The binder covered a patch of a cyanobacterial YbjN domain-containing protein where an aspartate-rich loop lies beside helices bearing hydrophobic side chains.

Target sequence: MKKTYKCKSCGCEVVSLMKPSECQVCGGREWMMLTTTKTVNLGDEPMAIDKDLLSSFKFRSTIQNFCQTVGWNLYSIDDTIAILRFNMDSGSTQTVFIIKYDSTLEFSCPSSLKLDDIDDIPHRLSTLLLKKNAGYKFGFWSIKEIANKQIFSIIHNAEMSLIDINYFCKIVDRLIQECDEFEQAIANIMNS

Starting design, a helical minibinder of 63 residues: PDAFERRLLRHALTVAAVLMAGEMTPDVREALLDEANRLYEEAQERGDQDAIAYLERFRARVN

Predicted structure:
Amino acid sequence: MKKTYKCKSCGCEVVSLMKPSECQVCGGREWMMLTTTKTVNLGDEPMAIDKDLLSSFKFRSTIQNFCQTVGWNLYSIDDTIAILRFNMDSGSTQTVFIIKYDSTLEFSCPSSLKLDDIDDIPHRLSTLLLKKNAGYKFGFWSIKEIANKQIFSIIHNAEMSLIDINYFCKIVDRLIQECDEFEQAIANIMNS
Amino acid sequence: PDAFERRLLRHALTVAAVLMAGEMTPDVREALLDEANRLYEEAQERGDQDAIAYLERFRARVN
């Protein structure tokens, strides 16, 4: 028997025998199975005023509007993650992930420095980056574990309601510039 | 990556951090050279030409 599935990222509804692997509209992979009752039937958490859906719509519309206004290429976006990509004058490509956590946005620019084990990270490198963090107005280096890798990433957190286009551009520009400079410095010392 | 490659990478990143901080003191230089010499012997035993080239550049750089 066919069932109705709703994409958690964009709200697209699909009637299928099995849970779809990917949303055709937005590429999301998480689904909510709807039984016999449509989302318009109200309960303790009515779908028409669902704070998560409204927040997710505001996230998507805000980021899409900013990127369109600035002329930046929005590589992909769903209810919780936006991905931007930049070709730098150095010839590198920088990727910025914008991740929604409730009312906050985390901007993250992962560097090419990825290590398998935290013990492979020299203490002097971590100390250097901590000292650089003290001088930043935007962006801070951190070590993020992603897919069992320790990845040096420069991050900025902000309340979504407080971000306007100028602040948005300053955050993104700072992150990609610092990440590119770090990667070039490492490469120049290691390769020369 | 195997254990040698991880040690080599850790050495290179330590050198990068020291140079970017401007902290290449005589004691730090000596410690980095000692480890580089151990890595060089191992790189030769392995026939790892890329590691040999890096370690030769490092030793030339700090002299």

All structures and outcomes here were predicted, and no affinity was measured. Each trial was compared with the parent sequence, meaning the best design up to that point.

## Trial 1: L13D + V15I

In the binder's first helix, Leu13 rested against target Leu113, Leu115, Pro122 and Ile186, while Val15 only grazed target Ile189. The double substitution underperformed badly in silico, and the binder could not be placed reliably. Burying a charge was a plausible cause, though this trial could not separate the two changes.

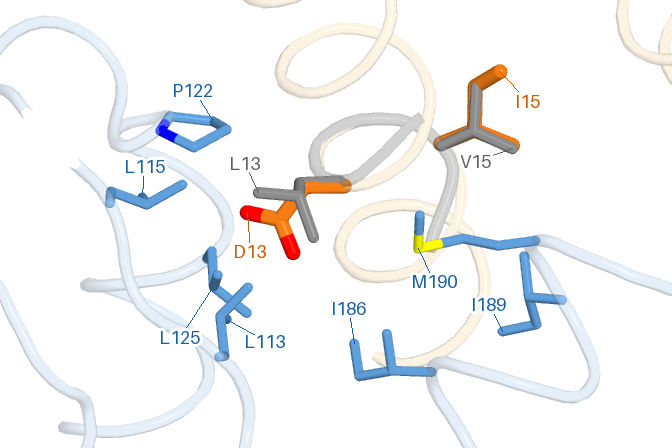
L13D + V15I overlaid on the parent pose near target Leu115, Pro122 and Ile189, with old side chains gray, new ones orange and target residues blue. Each close-up shows one of several predicted models, with close polar atoms joined by dashes; the text counts only contacts that most of the models share.

## Trial 2: L13N

Neutral asparagine replaced binder Leu13 among the same nonpolar target residues. The modelled interaction got much weaker, with no dependable binding geometry. Asparagine is near leucine in size, so its polar amide probably suited these neighbours poorly.

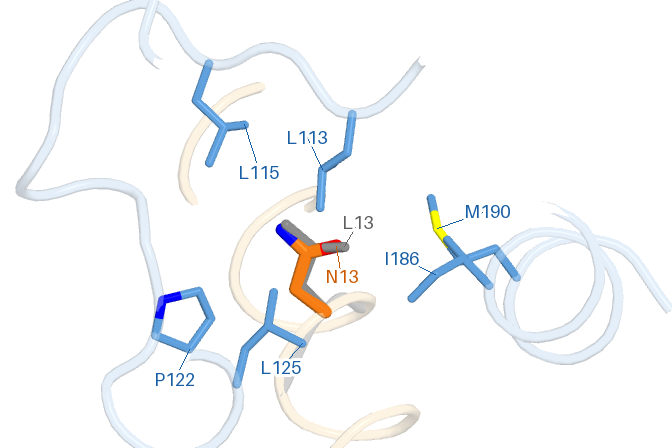
L13N overlaid on the parent pose among target Leu113, Leu115 and Pro122.

## Trial 3: A17L

Binder Ala17, one helical turn further along, lay against target Arg124 and Leu125. Leucine here was expected to hurt severely. The complex became uncertain, suggesting too little room for a larger side chain.

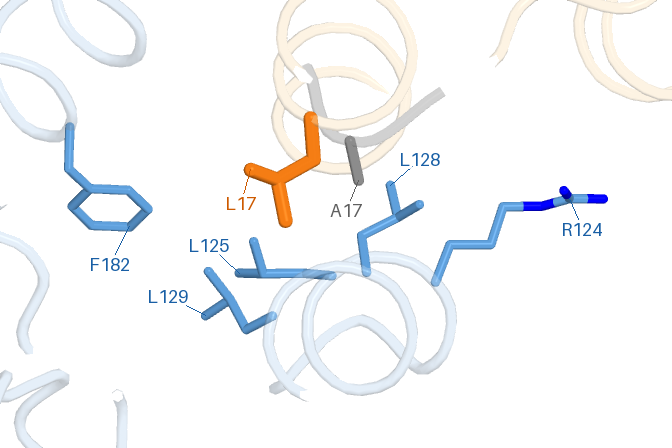
A17L beside target Arg124, Leu125 and Leu128.

## Trial 4: A17W

Tryptophan took the place of binder Ala17, facing target Arg124 and Leu125. By the model, this variant was far less likely to bind. No reliable arrangement emerged, and as with leucine, the added bulk may have held the helix away from the target.

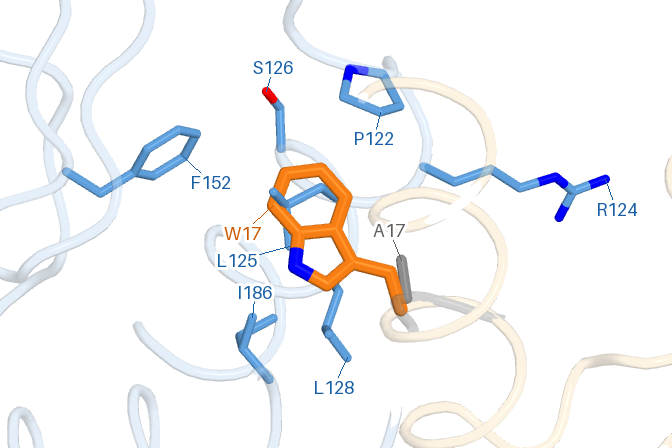
A17W overlaid on the parent pose near target Arg124, Leu125 and Leu128.

## Trial 5: L13D

Aspartate replaced binder Leu13 beside target Leu113, Leu115, Pro122 and Ile186, this time as a single substitution. It underperformed by a wide margin in silico and gave no trustworthy complex. L13D was therefore enough to produce the kind of loss seen in trial 1, leaving the effect of V15I unknown.

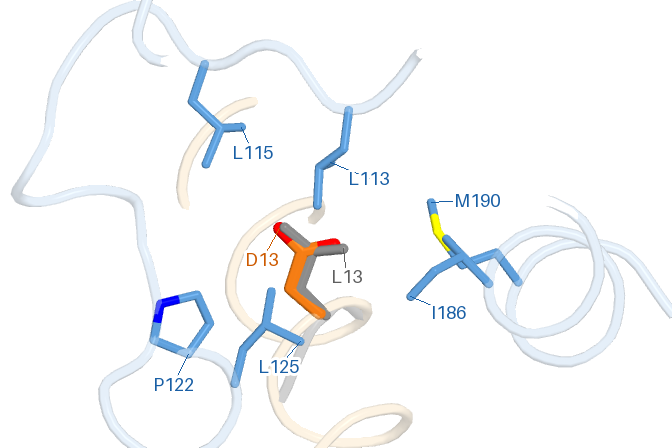
L13D overlaid on the parent pose among target Leu115, Pro122 and Ile186.

## Trial 6: P1Y + Y54W

Pro1, at the binder's tip, brushed target Asp116, and Tyr54 in its third helix brushed target Met190. With both replaced, the modelled interaction got weaker. Tyr1 remained marginal, while Trp54 gained a hydrogen bond to the Met190 backbone. These contacts did not explain the decline.

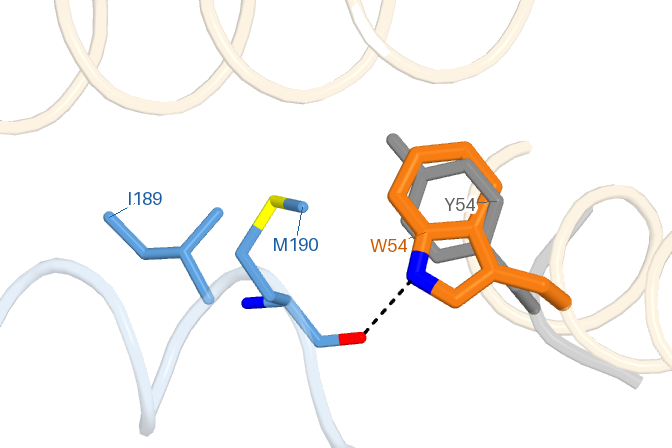
Y54W beside target Ile189 and Met190.

## Trial 7: L13A

Binder Leu13, which reached into the hydrophobic cluster around target Leu115 and Pro122, was trimmed to alanine. This was expected to hurt greatly, and the binder's placement became doubtful. Nonpolar character alone seemed insufficient, presumably because a methyl group left the space unfilled.

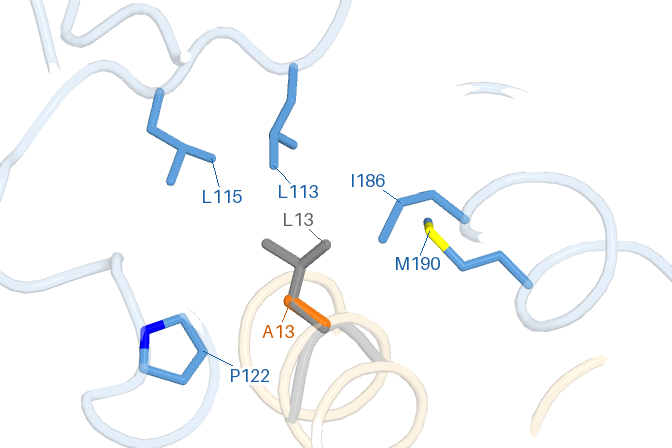
L13A overlaid on the parent pose near target Leu113, Leu115 and Pro122.

## Trial 8: P1N + A16I

Binder Pro1 made only glancing contact with target Asp116, whereas Ala16 in the first helix sat against target Ile189. The pair of substitutions made binding much less likely, by the model, and left no credible docking. Crowding by the branched isoleucine was a reasonable suspect, but neither change was tried alone.

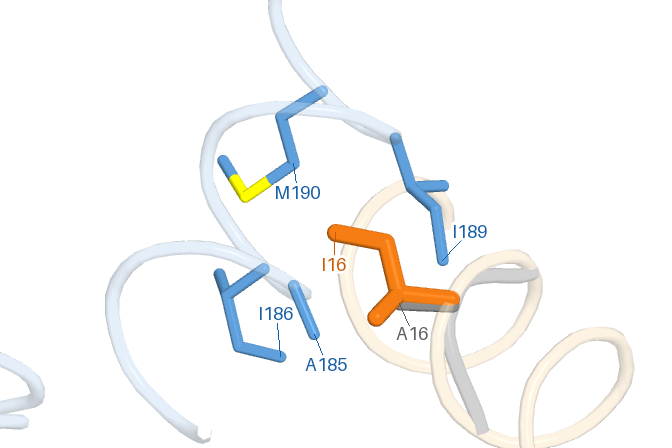
A16I overlaid on the parent pose near target Ile186, Ile189 and Met190.

## Trial 9: L13R

Arginine was introduced where binder Leu13 met the target's hydrophobic cluster. The modelled interaction weakened sharply, and no well-defined complex formed. A positive charge appeared as poorly suited to these nonpolar surroundings as a negative one.

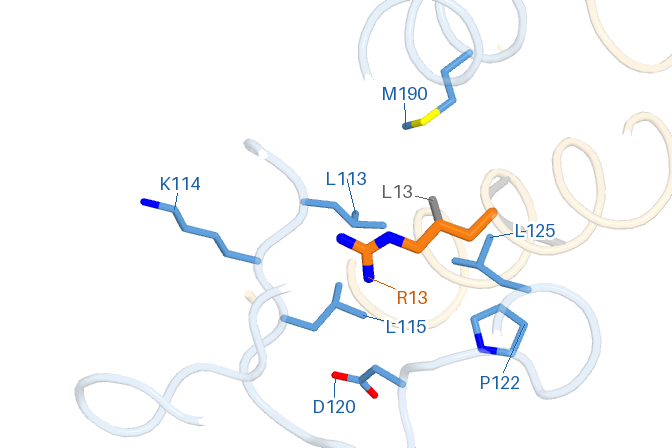
L13R overlaid on the parent pose near target Leu115, Asp120 and Pro122.

## Trial 10: R57Q

Arg57, in the binder's third helix, donated a hydrogen bond to the backbone of target Asn191. The glutamine variant underperformed in silico. Gln57 merely skimmed target Ser192, and binder Val18 and Glu23 lost their contacts with target Arg124. The shorter side chain may have failed to reach its partner, letting the binder shift.

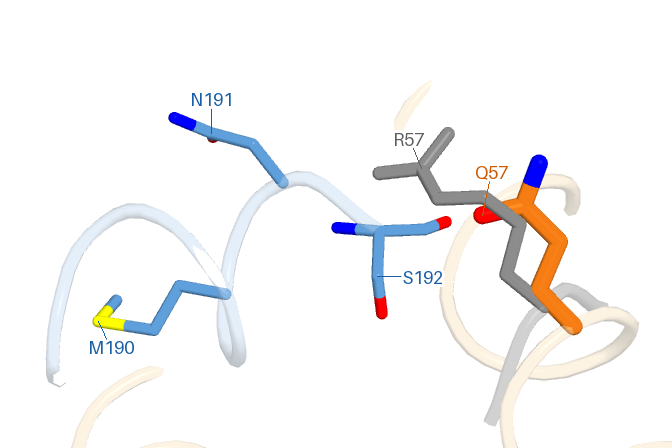
R57Q beside target Met190, Asn191 and Ser192.

## Trial 11: L13W

Binder Leu13, nestled against target Leu113, Leu115, Pro122 and Ile186, became tryptophan. By the model, binding was far less likely. The new contacts could not be assigned with confidence, but the broad, rigid ring probably did not fit a space that accommodated leucine.

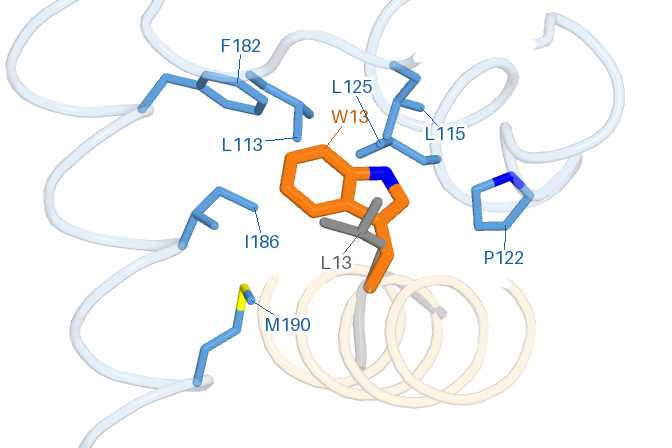
L13W overlaid on the parent pose among target Leu115, Pro122 and Ile186.

## Trial 12: R6E

Arg6, early in the binder's first helix, formed salt bridges with target Asp117 and Asp120. Reversing its charge was expected to hurt badly. The prediction gave no reliable orientation, consistent with attraction to the two aspartates turning into repulsion.

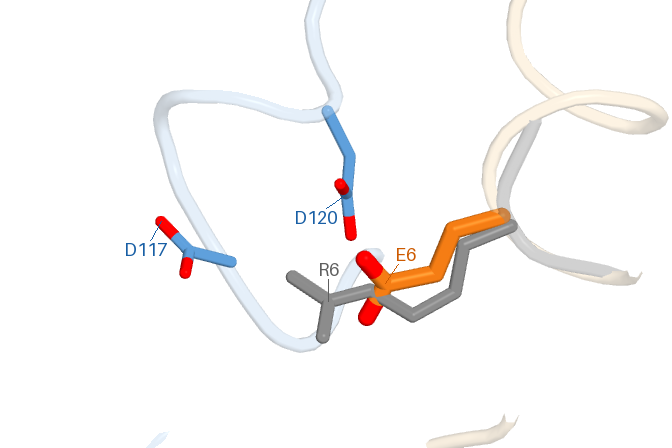
R6E overlaid on the parent pose beside target Asp117 and Asp120.

## Trial 13: R10E + R61M

Binder Arg10, in the first helix, hydrogen-bonded to the backbone of target Asp119 and leaned on Asp120 and Pro122. Binder Arg61, in the third, lightly touched target Asn188, Ile189 and Ser192. The variant underperformed heavily in silico and had no convincing binding mode. Glutamate may have been repelled by the acidic stretch, although R61M could also have contributed.

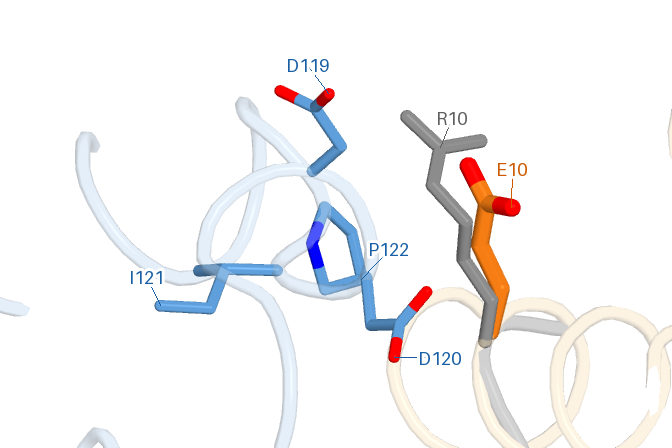
R10E overlaid on the parent pose near target Asp119, Asp120 and Pro122.

## Trial 14: L19V

Leu19, late in the binder's first helix, lay against target Ile189. With valine there, the modelled interaction got stronger, and this variant replaced the starting design as the parent sequence. Val19 still met Ile189, while binder Met20 gained packing against target Ile186 and Ile189. The shorter side chain perhaps let this end of the helix settle closer.

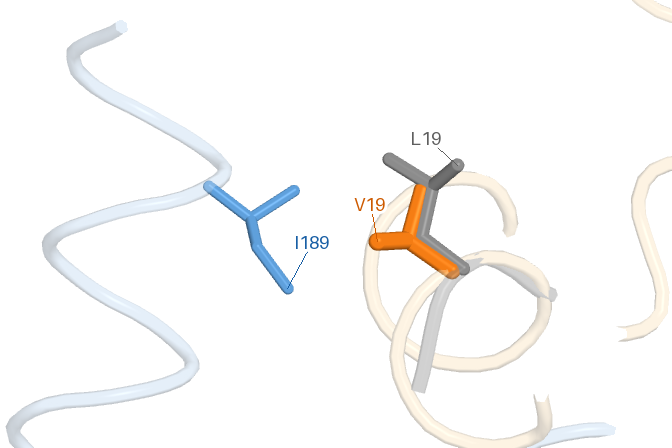
L19V beside target Ile189.

## Trial 15: M20L

The neighbouring binder residue, Met20, contacted target Leu128, Phe182, Ala185, Ile186 and Ile189. The leucine variant outperformed the parent sequence in silico, so M20L was carried forward with L19V. Leu20 kept all those partners except Phe182. A less flexible side chain may have filled this hydrophobic site at a smaller cost in lost motion.

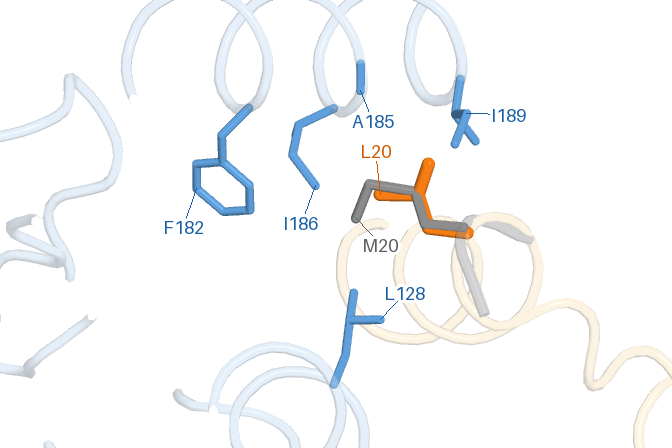
M20L among target Leu128, Phe182, Ala185, Ile186 and Ile189.

## Trial 16: R6H

Histidine replaced binder Arg6, which still paired with target Asp117 and Asp120. The modelled interaction became much weaker. His6 touched Asp120 and hydrogen-bonded to it, but both salt bridges were gone. Together with R6E, this suggested a need for positive charge and reach, which a short, mostly neutral histidine could not supply.

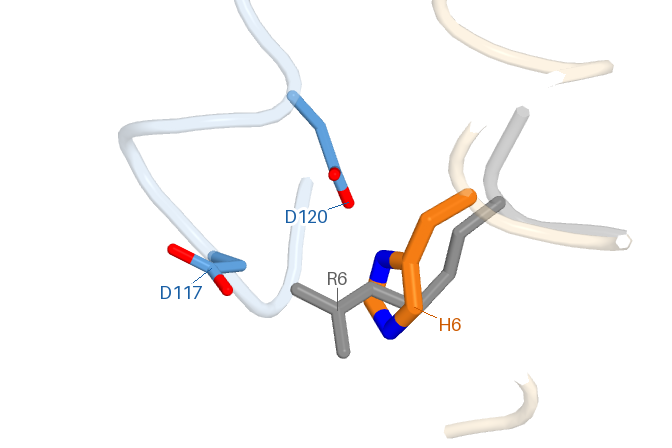
R6H beside target Asp117 and Asp120.

## Trial 17: V18W

Val18, in the binder's first helix, rested on target Arg124. Tryptophan at this position was expected to hurt. Trp18 kept that contact, but binder Arg61 lost the hydrogen bonds it made in the parent sequence to the backbones of target Ile189 and Ser192. The large ring possibly tilted the binder.

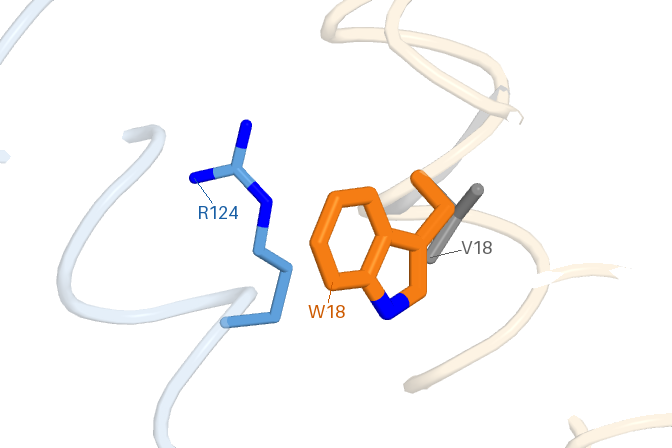
V18W beside target Arg124.

## Trial 18: H11F + A12K

In the binder's first helix, His11 had no consistent partner on the target, and Ala12 touched target Met190. The double variant was more likely to bind, by the model, and became the parent sequence. Phe11 also lacked a stable contact, Lys12 still lay against Met190, and binder Arg61 lost its hydrogen bond to the backbone of target Ile189. The contacts did not account for the gain, and neither substitution could be credited alone.

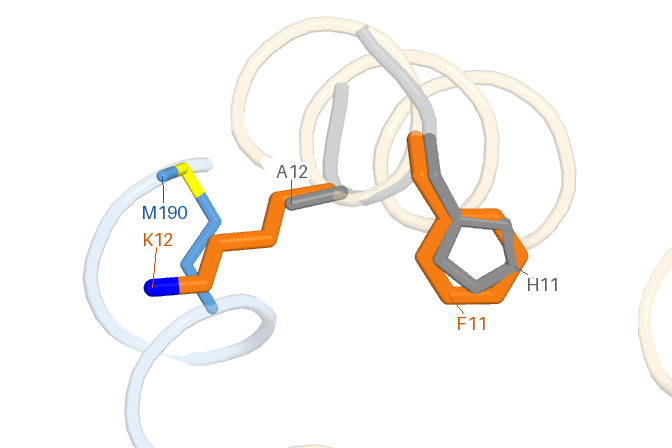
H11F + A12K shown with target Met190.

## The resulting design

The best design combined H11F + A12K + L19V + M20L. It far outperformed the starting design in silico, and its interface was predicted with confidence.

Final sequence: PDAFERRLLRFKLTVAAVVLAGEMTPDVREALLDEANRLYEEAQERGDQDAIAYLERFRARVN

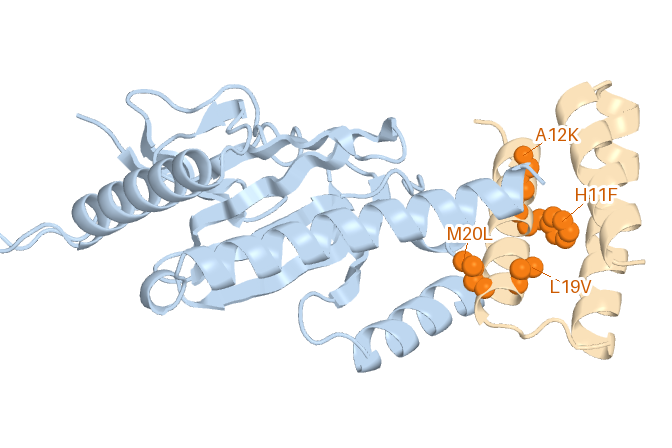
The whole final complex, with the target pale blue, the binder pale orange and the side chains that differ from the start as orange spheres.

The predictions favored a binder whose first helix spanned both acidic and hydrophobic parts of the target. On the acidic side, they favored arginine at binder position 6, paired with target Asp117 and Asp120. Binder Arg10 bonded to the nearby backbone, though it was never changed alone. On the hydrophobic side, they favored leucine at position 13 against target Leu115 and Pro122, valine at 19 against Ile189, and leucine at 20 between Leu128 and the helix carrying Ile186. Small alanine was preferred at binder position 17 and, less certainly, at 16. At the edges, arginine did better than glutamine at 57, and binder Phe11 and Lys12 were supported only as a pair.

By the model, the changes to avoid were polar, charged, much smaller or much larger residues at binder position 13, added bulk at 17 or 18, and loss of the positive charge at 6.